# Shaping an antibody interface for the Acetobacter CI repressor

The target is the CI repressor from Acetobacter: MSIRSIIKRAGGPSKVARLLGIHHSAVIRWDNIPYERVIPLEEATGIPREELRPDLFKRTPKREARA

The starting antibody Fv, numbered sequentially along its heavy (H:) and light (L:) chains: VH: EVQLVESGGGLVQPGGSLRLSCAASGFTLSDYAMNWVRQAPGKGLEWVGEIHQDDDPPTTHYAESVKGRFTISRDDSKNSLYLQMNSLKTEDTAVYYCARIYPFGGSGGGGKLYQGPWGQGTTVTVSS VL: DIVMTQTPLSLSVTPGQPASISCKSSQSVVDYDGNTFLNWVLQKPGQSPQRLIYEVSKRASGVPDRFSGSGSGTDFTLKISRVEAEDVGVYYCMQTLTNPTFGQGTKLEIK

Folding the sequences together gives this model.
Amino acid sequence: MSIRSIIKRAGGPSKVARLLGIHHSAVIRWDNIPYERVIPLEEATGIPREELRPDLFKRTPKREARA
Amino acid sequence: EVQLVESGGGLVQPGGSLRLSCAASGFTLSDYAMNWVRQAPGKGLEWVGEIHQDDDPPTTHYAESVKGRFTISRDDSKNSLYLQMNSLKTEDTAVYYCARIYPFGGSGGGGKLYQGPWGQGTTVTVSS
Amino acid sequence: DIVMTQTPLSLSVTPGQPASISCKSSQSVVDYDGNTFLNWVLQKPGQSPQRLIYEVSKRASGVPDRFSGSGSGTDFTLKISRVEAEDVGVYYCMQTLTNPTFGQGTKLEIK
């Protein structure tokens, strides 16, 4: 999932900036979601950290094994 | 090929209005934050304002010198950006460029920090 | 607004010689995540502006490696190792941490 798609799914750059308490110009310039922003954004949007930064967080198959 | 072409400049009296257009080709304009930048005769560059990608409704920001008088909009069906200028002053006399001046964040909008196009500019003259 | 101050405002250089342009910001242009939003733009005579350097030191596509940027915090430098005739124009530093602001410009001429 591209950063543009992630930010759009989160409600757009201005909403993401408001959710994170940062200036909108930072969000519109991101190449990737900064490491320090991943957990706060997951908490604010419900988008899993593994989707926000798959290079930093790997999904485990435990979800299917529990069912 | 990526291009921006401004149009709609001209001579206008103080207090008048003018609408500038910027037609984009070679990329989807709504995928990027877009900017207007102006240059008064013999002077340097001055940022005028921006419209954000992906916000709904679109978010805009303006330089203090034009706030309340200028409005940026876009029409996705025409892949075009607009600058509505009202209550024009002689100090608004400039060449107006549309541009991508931010390095677009990440892979989503084409990814690389390509020398985003600046248009060739359109001239606005505000004179009695 | 962050004020960007360039020195010198005019520079006359013999071809093949180095050139150096200073840009100072009135406050830090580094965000919370450590990104530095300092750019250089070139406007050649009779042309529209074009991006030259972004993120302090990264060259835009097609920019020759004789152009280099450096600096941190509030103090930045653009260097041209060997000036060529095609390098004439006005060089602007620009910050994009907040609402964008430009330096006054530095006119580079060949003598």

All structures and binding outcomes here are computed predictions, not laboratory measurements.

## The heavy-chain loops

The first mutant, H:Q53→G/H:S107→A/L:T98→I, has an estimated affinity lower than that of the start. Neither design can be placed on the target with confidence, so contacts cannot explain the difference. The start remains the reference, the best design so far and the parent of the next mutant.

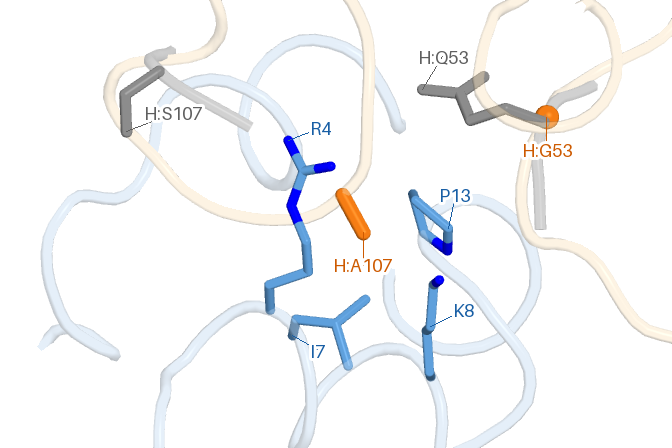
H:S107→A and H:Q53→G near target R4, I7, K8 and P13, with the old binder overlaid on the new pose, old side chains gray, new ones orange and target residues blue. Here and below, any dashes link polar atoms that lie close in one sampled model; the text counts only contacts that most of the models share.

Mutant H:D31→Y/H:H52→V/L:D33→E is predicted to be an improved binder and becomes the reference. A defined pose now appears: H:Y31 rests against the target's R4, H:V52 against P13 and L:E33 against P34 (unprefixed residues are always the target's). Valine is a plausible nonpolar partner for a proline ring, whereas L:E33 sits near the similarly charged E36. No single change can be credited.

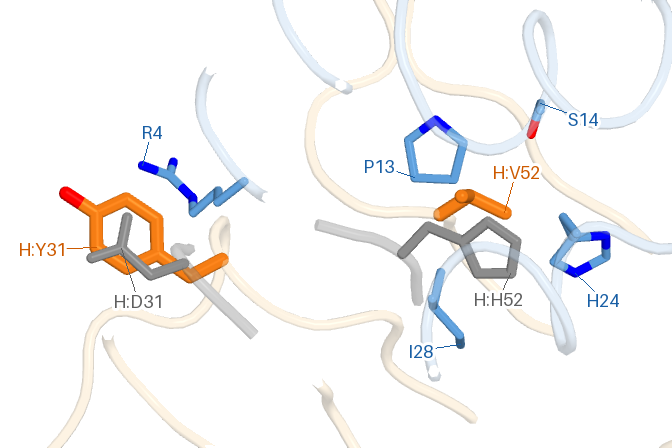
H:H52→V and H:D31→Y with target R4, P13, S14, H24 and I28.

For H:D55→W/L:F37→E, the predicted call is sharply reduced binding. In the reference, H:D55 in CDR-H2 hydrogen-bonds to both the side chain and backbone of S14, while L:F37 lies against A26 and R29. The mutant has no reliable pose. Tryptophan probably cannot replace a compact hydrogen-bond acceptor, though losing the light-chain ring may matter too.

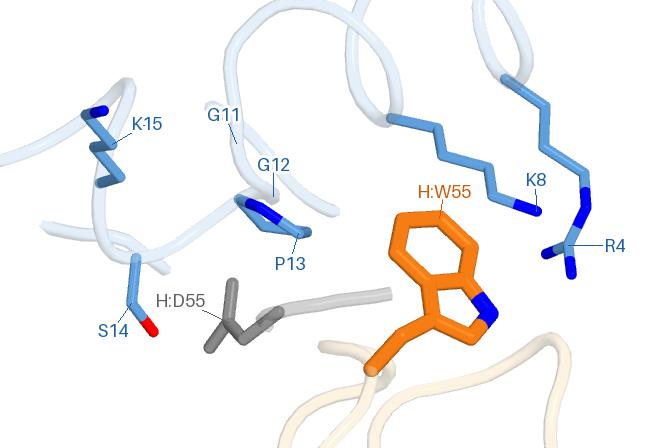
H:D55→W beside the target stretch from G11 to K15.

The H:P103→D/H:G108→K pair seems to help predicted binding, and both CDR-H3 changes are carried forward. H:D103 gives up the proline's contact with R29, but neighbouring H:F104 picks that residue up. Where H:G108 has no lasting contact, H:K108 touches S2 and forms a backbone-to-backbone hydrogen bond with R4. The H:S107 backbone also bonds to R4, and H:D54 reaches P13, suggesting that the loops settle into a better fit.

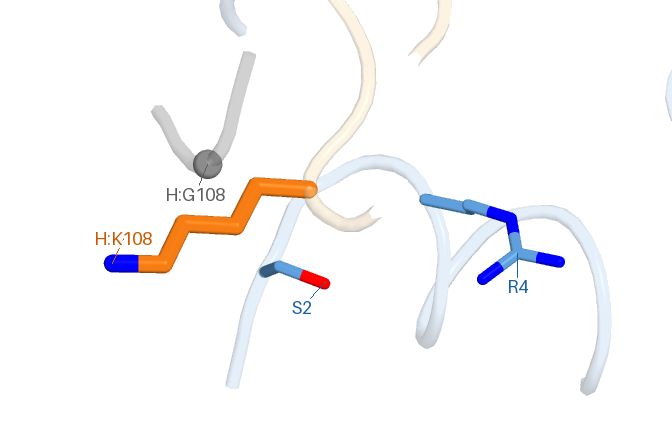
H:G108→K with target S2 and R4.

## Around target H23 and R29

Once H:F104→L/L:T96→R/L:T98→Y is introduced, the antibody is modelled as a weaker binder. H:L104 only grazes R29, which the phenylalanine packs against, and L:R96 replaces a lightly touching threonine with a positive charge near that same arginine. L:Y98 keeps the contact with H23. Poorer packing and repulsion at R29 are both plausible causes.

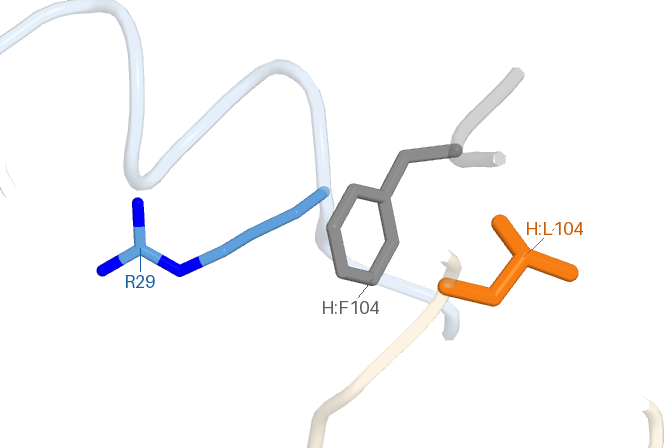
H:F104→L beside target R29, with the old binder overlaid on the new pose.

The binder with H:G110→N/L:N99→Y is expected to underperform the reference. In CDR-L3, L:N99 hydrogen-bonds to H23, whereas tyrosine merely leans on H23 and H24. H:G110 brushes I3 and I28 through D31, but asparagine brushes only D31. New hydrogen bonds elsewhere apparently fail to make up for the losses, which include the bond from H:S107 to R4.

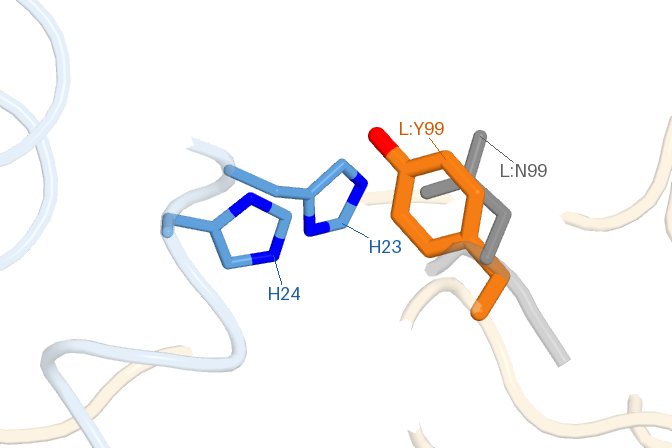
L:N99→Y with target H23 and H24.

The affinity of H:Q53→L/H:G106→Q/L:F37→Y is estimated to be far lower than that of the reference. H:L53 loses the glutamine's contact with I28, while H:Q106 gains a backbone hydrogen bond to D31 and L:Y37 stays against R29. The damage may lie in CDR-H2, since H:D54 also stops packing against R4 and K8, and H:T59 leaves S14.

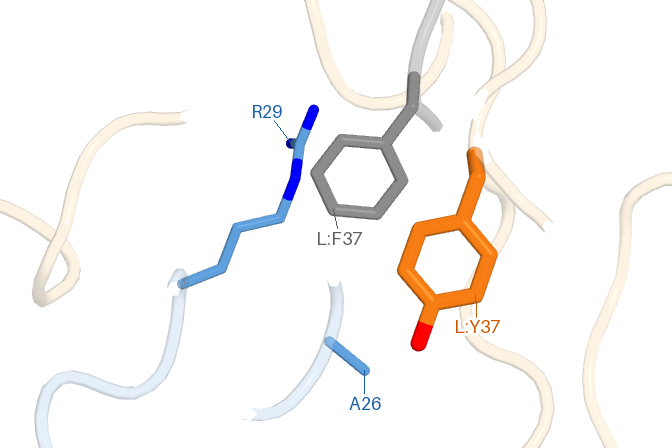
L:F37→Y with target A26 and R29.

## Around target R4, K8 and S14

Mutant H:D54→E/H:G109→F behaves in the predictions as a badly compromised binder. H:D54 nestles among R4, K8 and P13 and forms a salt bridge with R4. The longer glutamate keeps the bridge but loses K8 and P13, which suggests that charge alone is not enough here. H:F109 finds no stable partner where glycine skims I3 and R4, and the backbone bonds from H:S107 and H:K108 to R4 disappear.

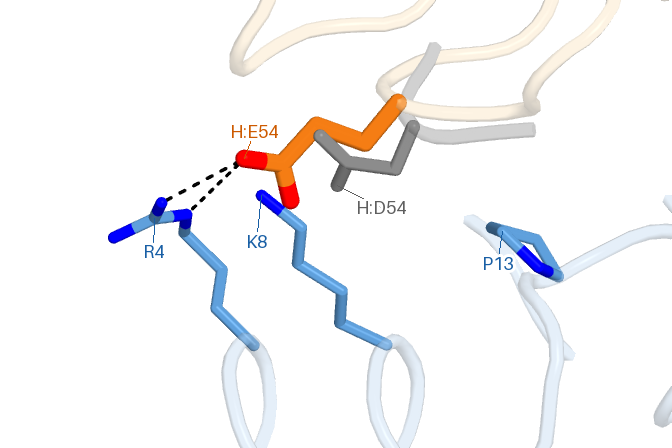
H:D54→E with target R4, K8 and P13.

For H:Q53→Y/H:D55→N/H:T59→H, the prediction is much weaker binding. The pose shifts, with H:Y53 lying against R4, I7, K8 and P13 instead of I28. H:N55 bonds to the K8 backbone in place of the aspartate's bonds to S14, although H:H59 still touches S14. H:E50 and H:V52 lose their packing on H24, so the new contacts seem to come at the expense of a better arrangement.

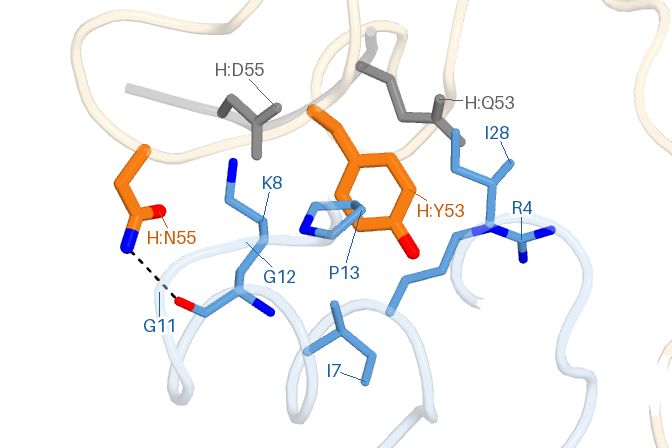
H:Q53→Y and H:D55→N with target R4, I7, K8, P13 and I28.

The H:Y31→D/H:S107→P changes seem to help computed binding, and this mutant becomes the reference. Restoring the starting aspartate in CDR-H1 keeps the contact with R4 and adds a salt bridge that tyrosine cannot make. H:P107 retains the serine's backbone bond to R4 and may stiffen CDR-H3. Further along that loop, H:G110 and H:G111 now bond to the backbones of I28 and R29, although H:K108 leaves S2. Either change, or both, could be responsible.

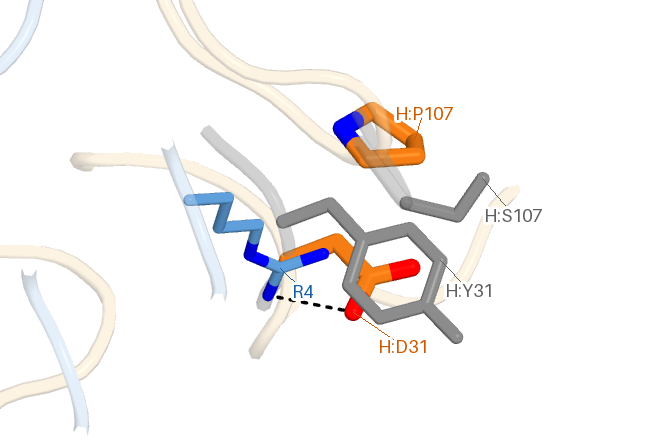
H:Y31→D and H:S107→P beside target R4.

With H:D54→N/H:P107→S in place, the antibody becomes a far weaker binder in the model. The reference holds R4 through the H:D54 salt bridge and the H:P107 backbone, but the mutant cannot be placed reliably. Because earlier references have a defined pose with H:S107, the lost charge is the likelier culprit.

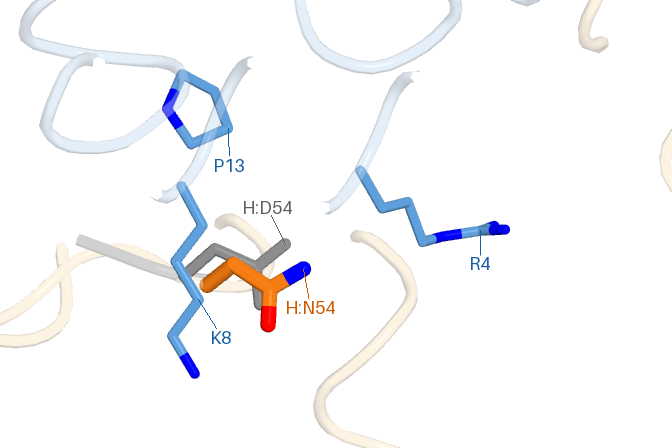
H:D54→N with target R4, K8 and P13.

## Along the target from H23 to P34

The binder with H:E50→Y/H:T59→D/L:E33→L is predicted to fall far short of the reference. The local contacts do not explain this. H:Y50 keeps the hydrogen bond to H24, H:D59 adds one to S14, and L:L33 stays on P34 while removing the repulsion with E36. The cost may lie elsewhere, as L:E55 loses its salt bridge with R29 and H:G110 its bond to I28.

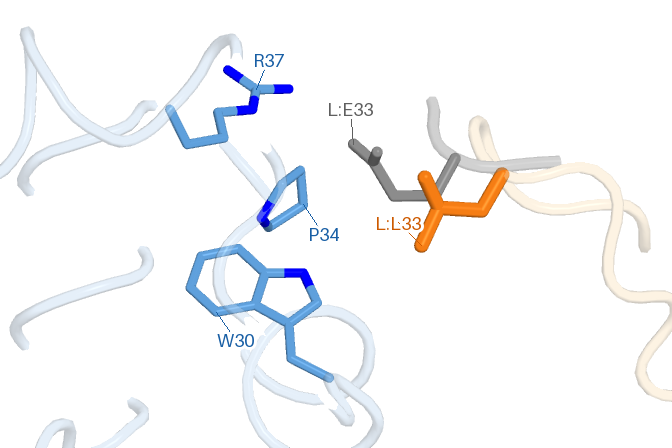
L:E33→L with target W30, P34 and R37.

The estimated affinity of H:Y102→F/L:T98→H is lower than that of the reference. H:Y102 rests on S25, and without its hydroxyl the ring has no consistent target contact. L:H98 meets H23 more fully than threonine does, and hydrogen bonds appear elsewhere, so the contacts offer only a partial explanation.

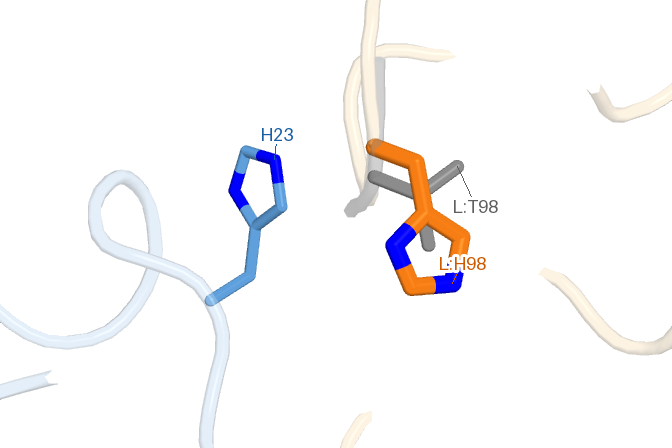
L:T98→H beside target H23.

Mutant H:Q53→Y/H:G110→W is modelled as a severely compromised binder. H:Y53 keeps the contact with I28 and adds a hydrogen bond to its backbone. H:W110, however, trades the glycine's backbone bond with I28 for packing on D31, and H:G111 loses its bonds to R29 and D31. Glycine probably allows a close backbone approach that larger residues hinder, which also fits the earlier asparagine mutant.

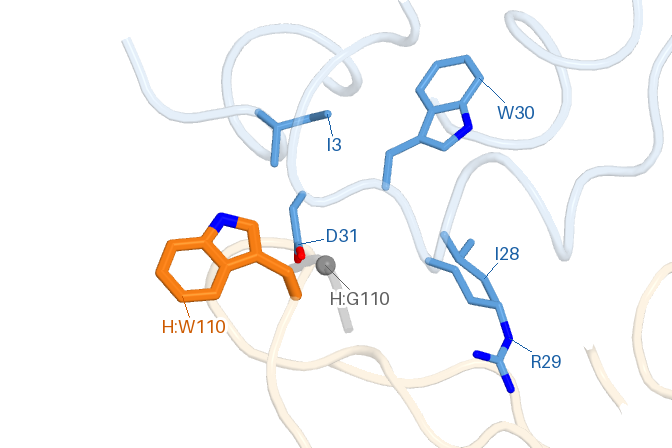
H:G110→W with target I3 and I28 through D31.

## CDR-H2 and the light-chain loops

For H:D54→N/L:Y32→R, the predicted call is a large loss of binding. L:R32 gains a salt bridge with E36 but sits near the positive R37, which the tyrosine only grazes. Neutral H:N54 loses the salt bridge with R4 and merely skims its old partners, and H:D31 lets go of R4 as well. This again points to a need for negative charge at H:54.

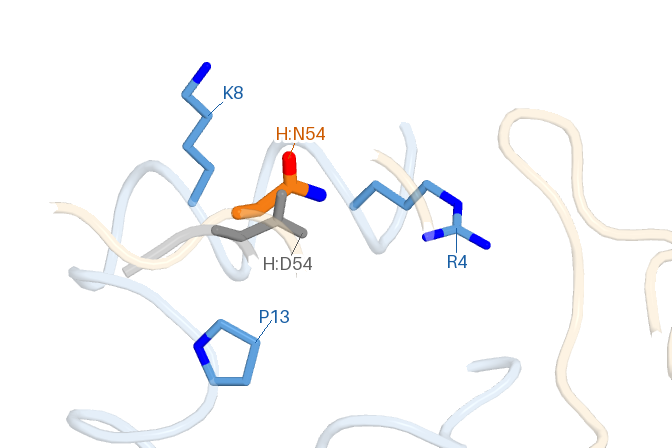
H:D54→N shown against target R4, K8 and P13.

The H:D55→L/L:N99→L pair seems to hurt predicted binding greatly. Leucine side chains cannot supply the hydrogen bonds that H:D55 makes to S14 and L:N99 makes to H23. That may be why no dependable pose emerges.

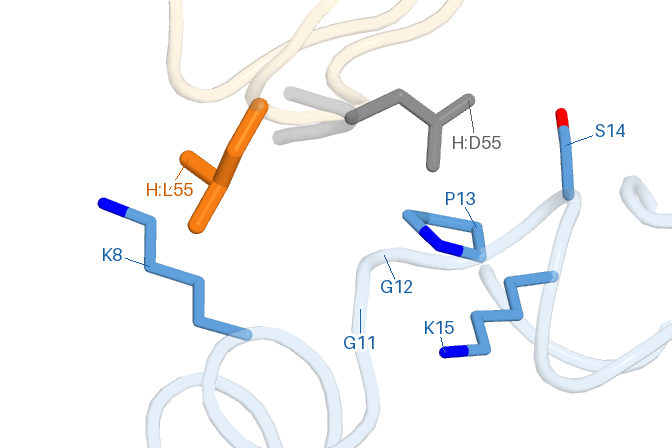
H:D55→L with target K8 and G11 through K15.

## The whole interface

The best design overall is the reference established by H:Y31→D/H:S107→P: VH: EVQLVESGGGLVQPGGSLRLSCAASGFTLSDYAMNWVRQAPGKGLEWVGEIVQDDDPPTTHYAESVKGRFTISRDDSKNSLYLQMNSLKTEDTAVYYCARIYDFGGPKGGGKLYQGPWGQGTTVTVSS VL: DIVMTQTPLSLSVTPGQPASISCKSSQSVVDYEGNTFLNWVLQKPGQSPQRLIYEVSKRASGVPDRFSGSGSGTDFTLKISRVEAEDVGVYYCMQTLTNPTFGQGTKLEIK

It differs from the start by H:H52→V/H:P103→D/H:S107→P/H:G108→K/L:D33→E. It is predicted to bind far better than the start, with moderate confidence in the modelled interface.

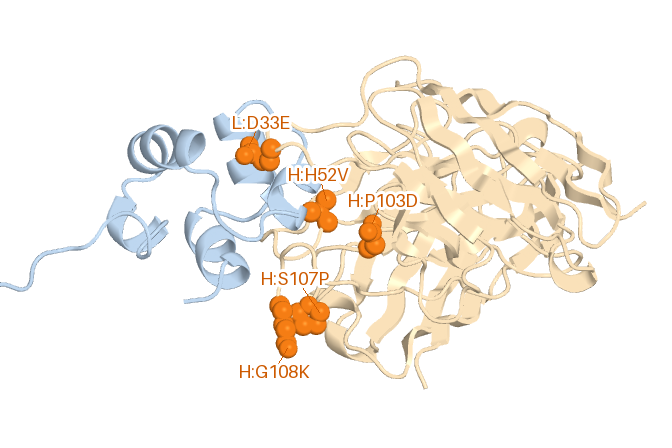
The final complex, with the target pale blue, the binder pale orange and side chains that differ from the start as orange spheres.

The predictions favor short acidic side chains facing R4 and S14: H:D31 and H:D54 for salt bridges with R4, and H:D55 for hydrogen bonds to S14. Every mutant that replaces H:D54 or H:D55 fares far worse, even with a conservative substitute, although each carries other changes too. Nearby, the favored design places H:E50 and the small, nonpolar H:V52 against H24, with H:Q53 on I28.

In CDR-H3, the predictions favor aromatic H:Y102 on S25 and H:F104 across S25, I28 and R29. They also favor backbone hydrogen bonds, from H:P107 to R4 and from H:G110 and H:G111 to I28 and R29. The light chain contributes aromatic L:F37 and acidic L:E55 at R29, and polar L:N99 at H23.

The changes to avoid, on these predictions, are bulky residues at H:109 or H:110, positive charge beside R29, and greasy replacements for the polar partners of S14 and H23. An attractive new contact is unlikely to pay off if it costs the existing ones around R4, S14 or R29.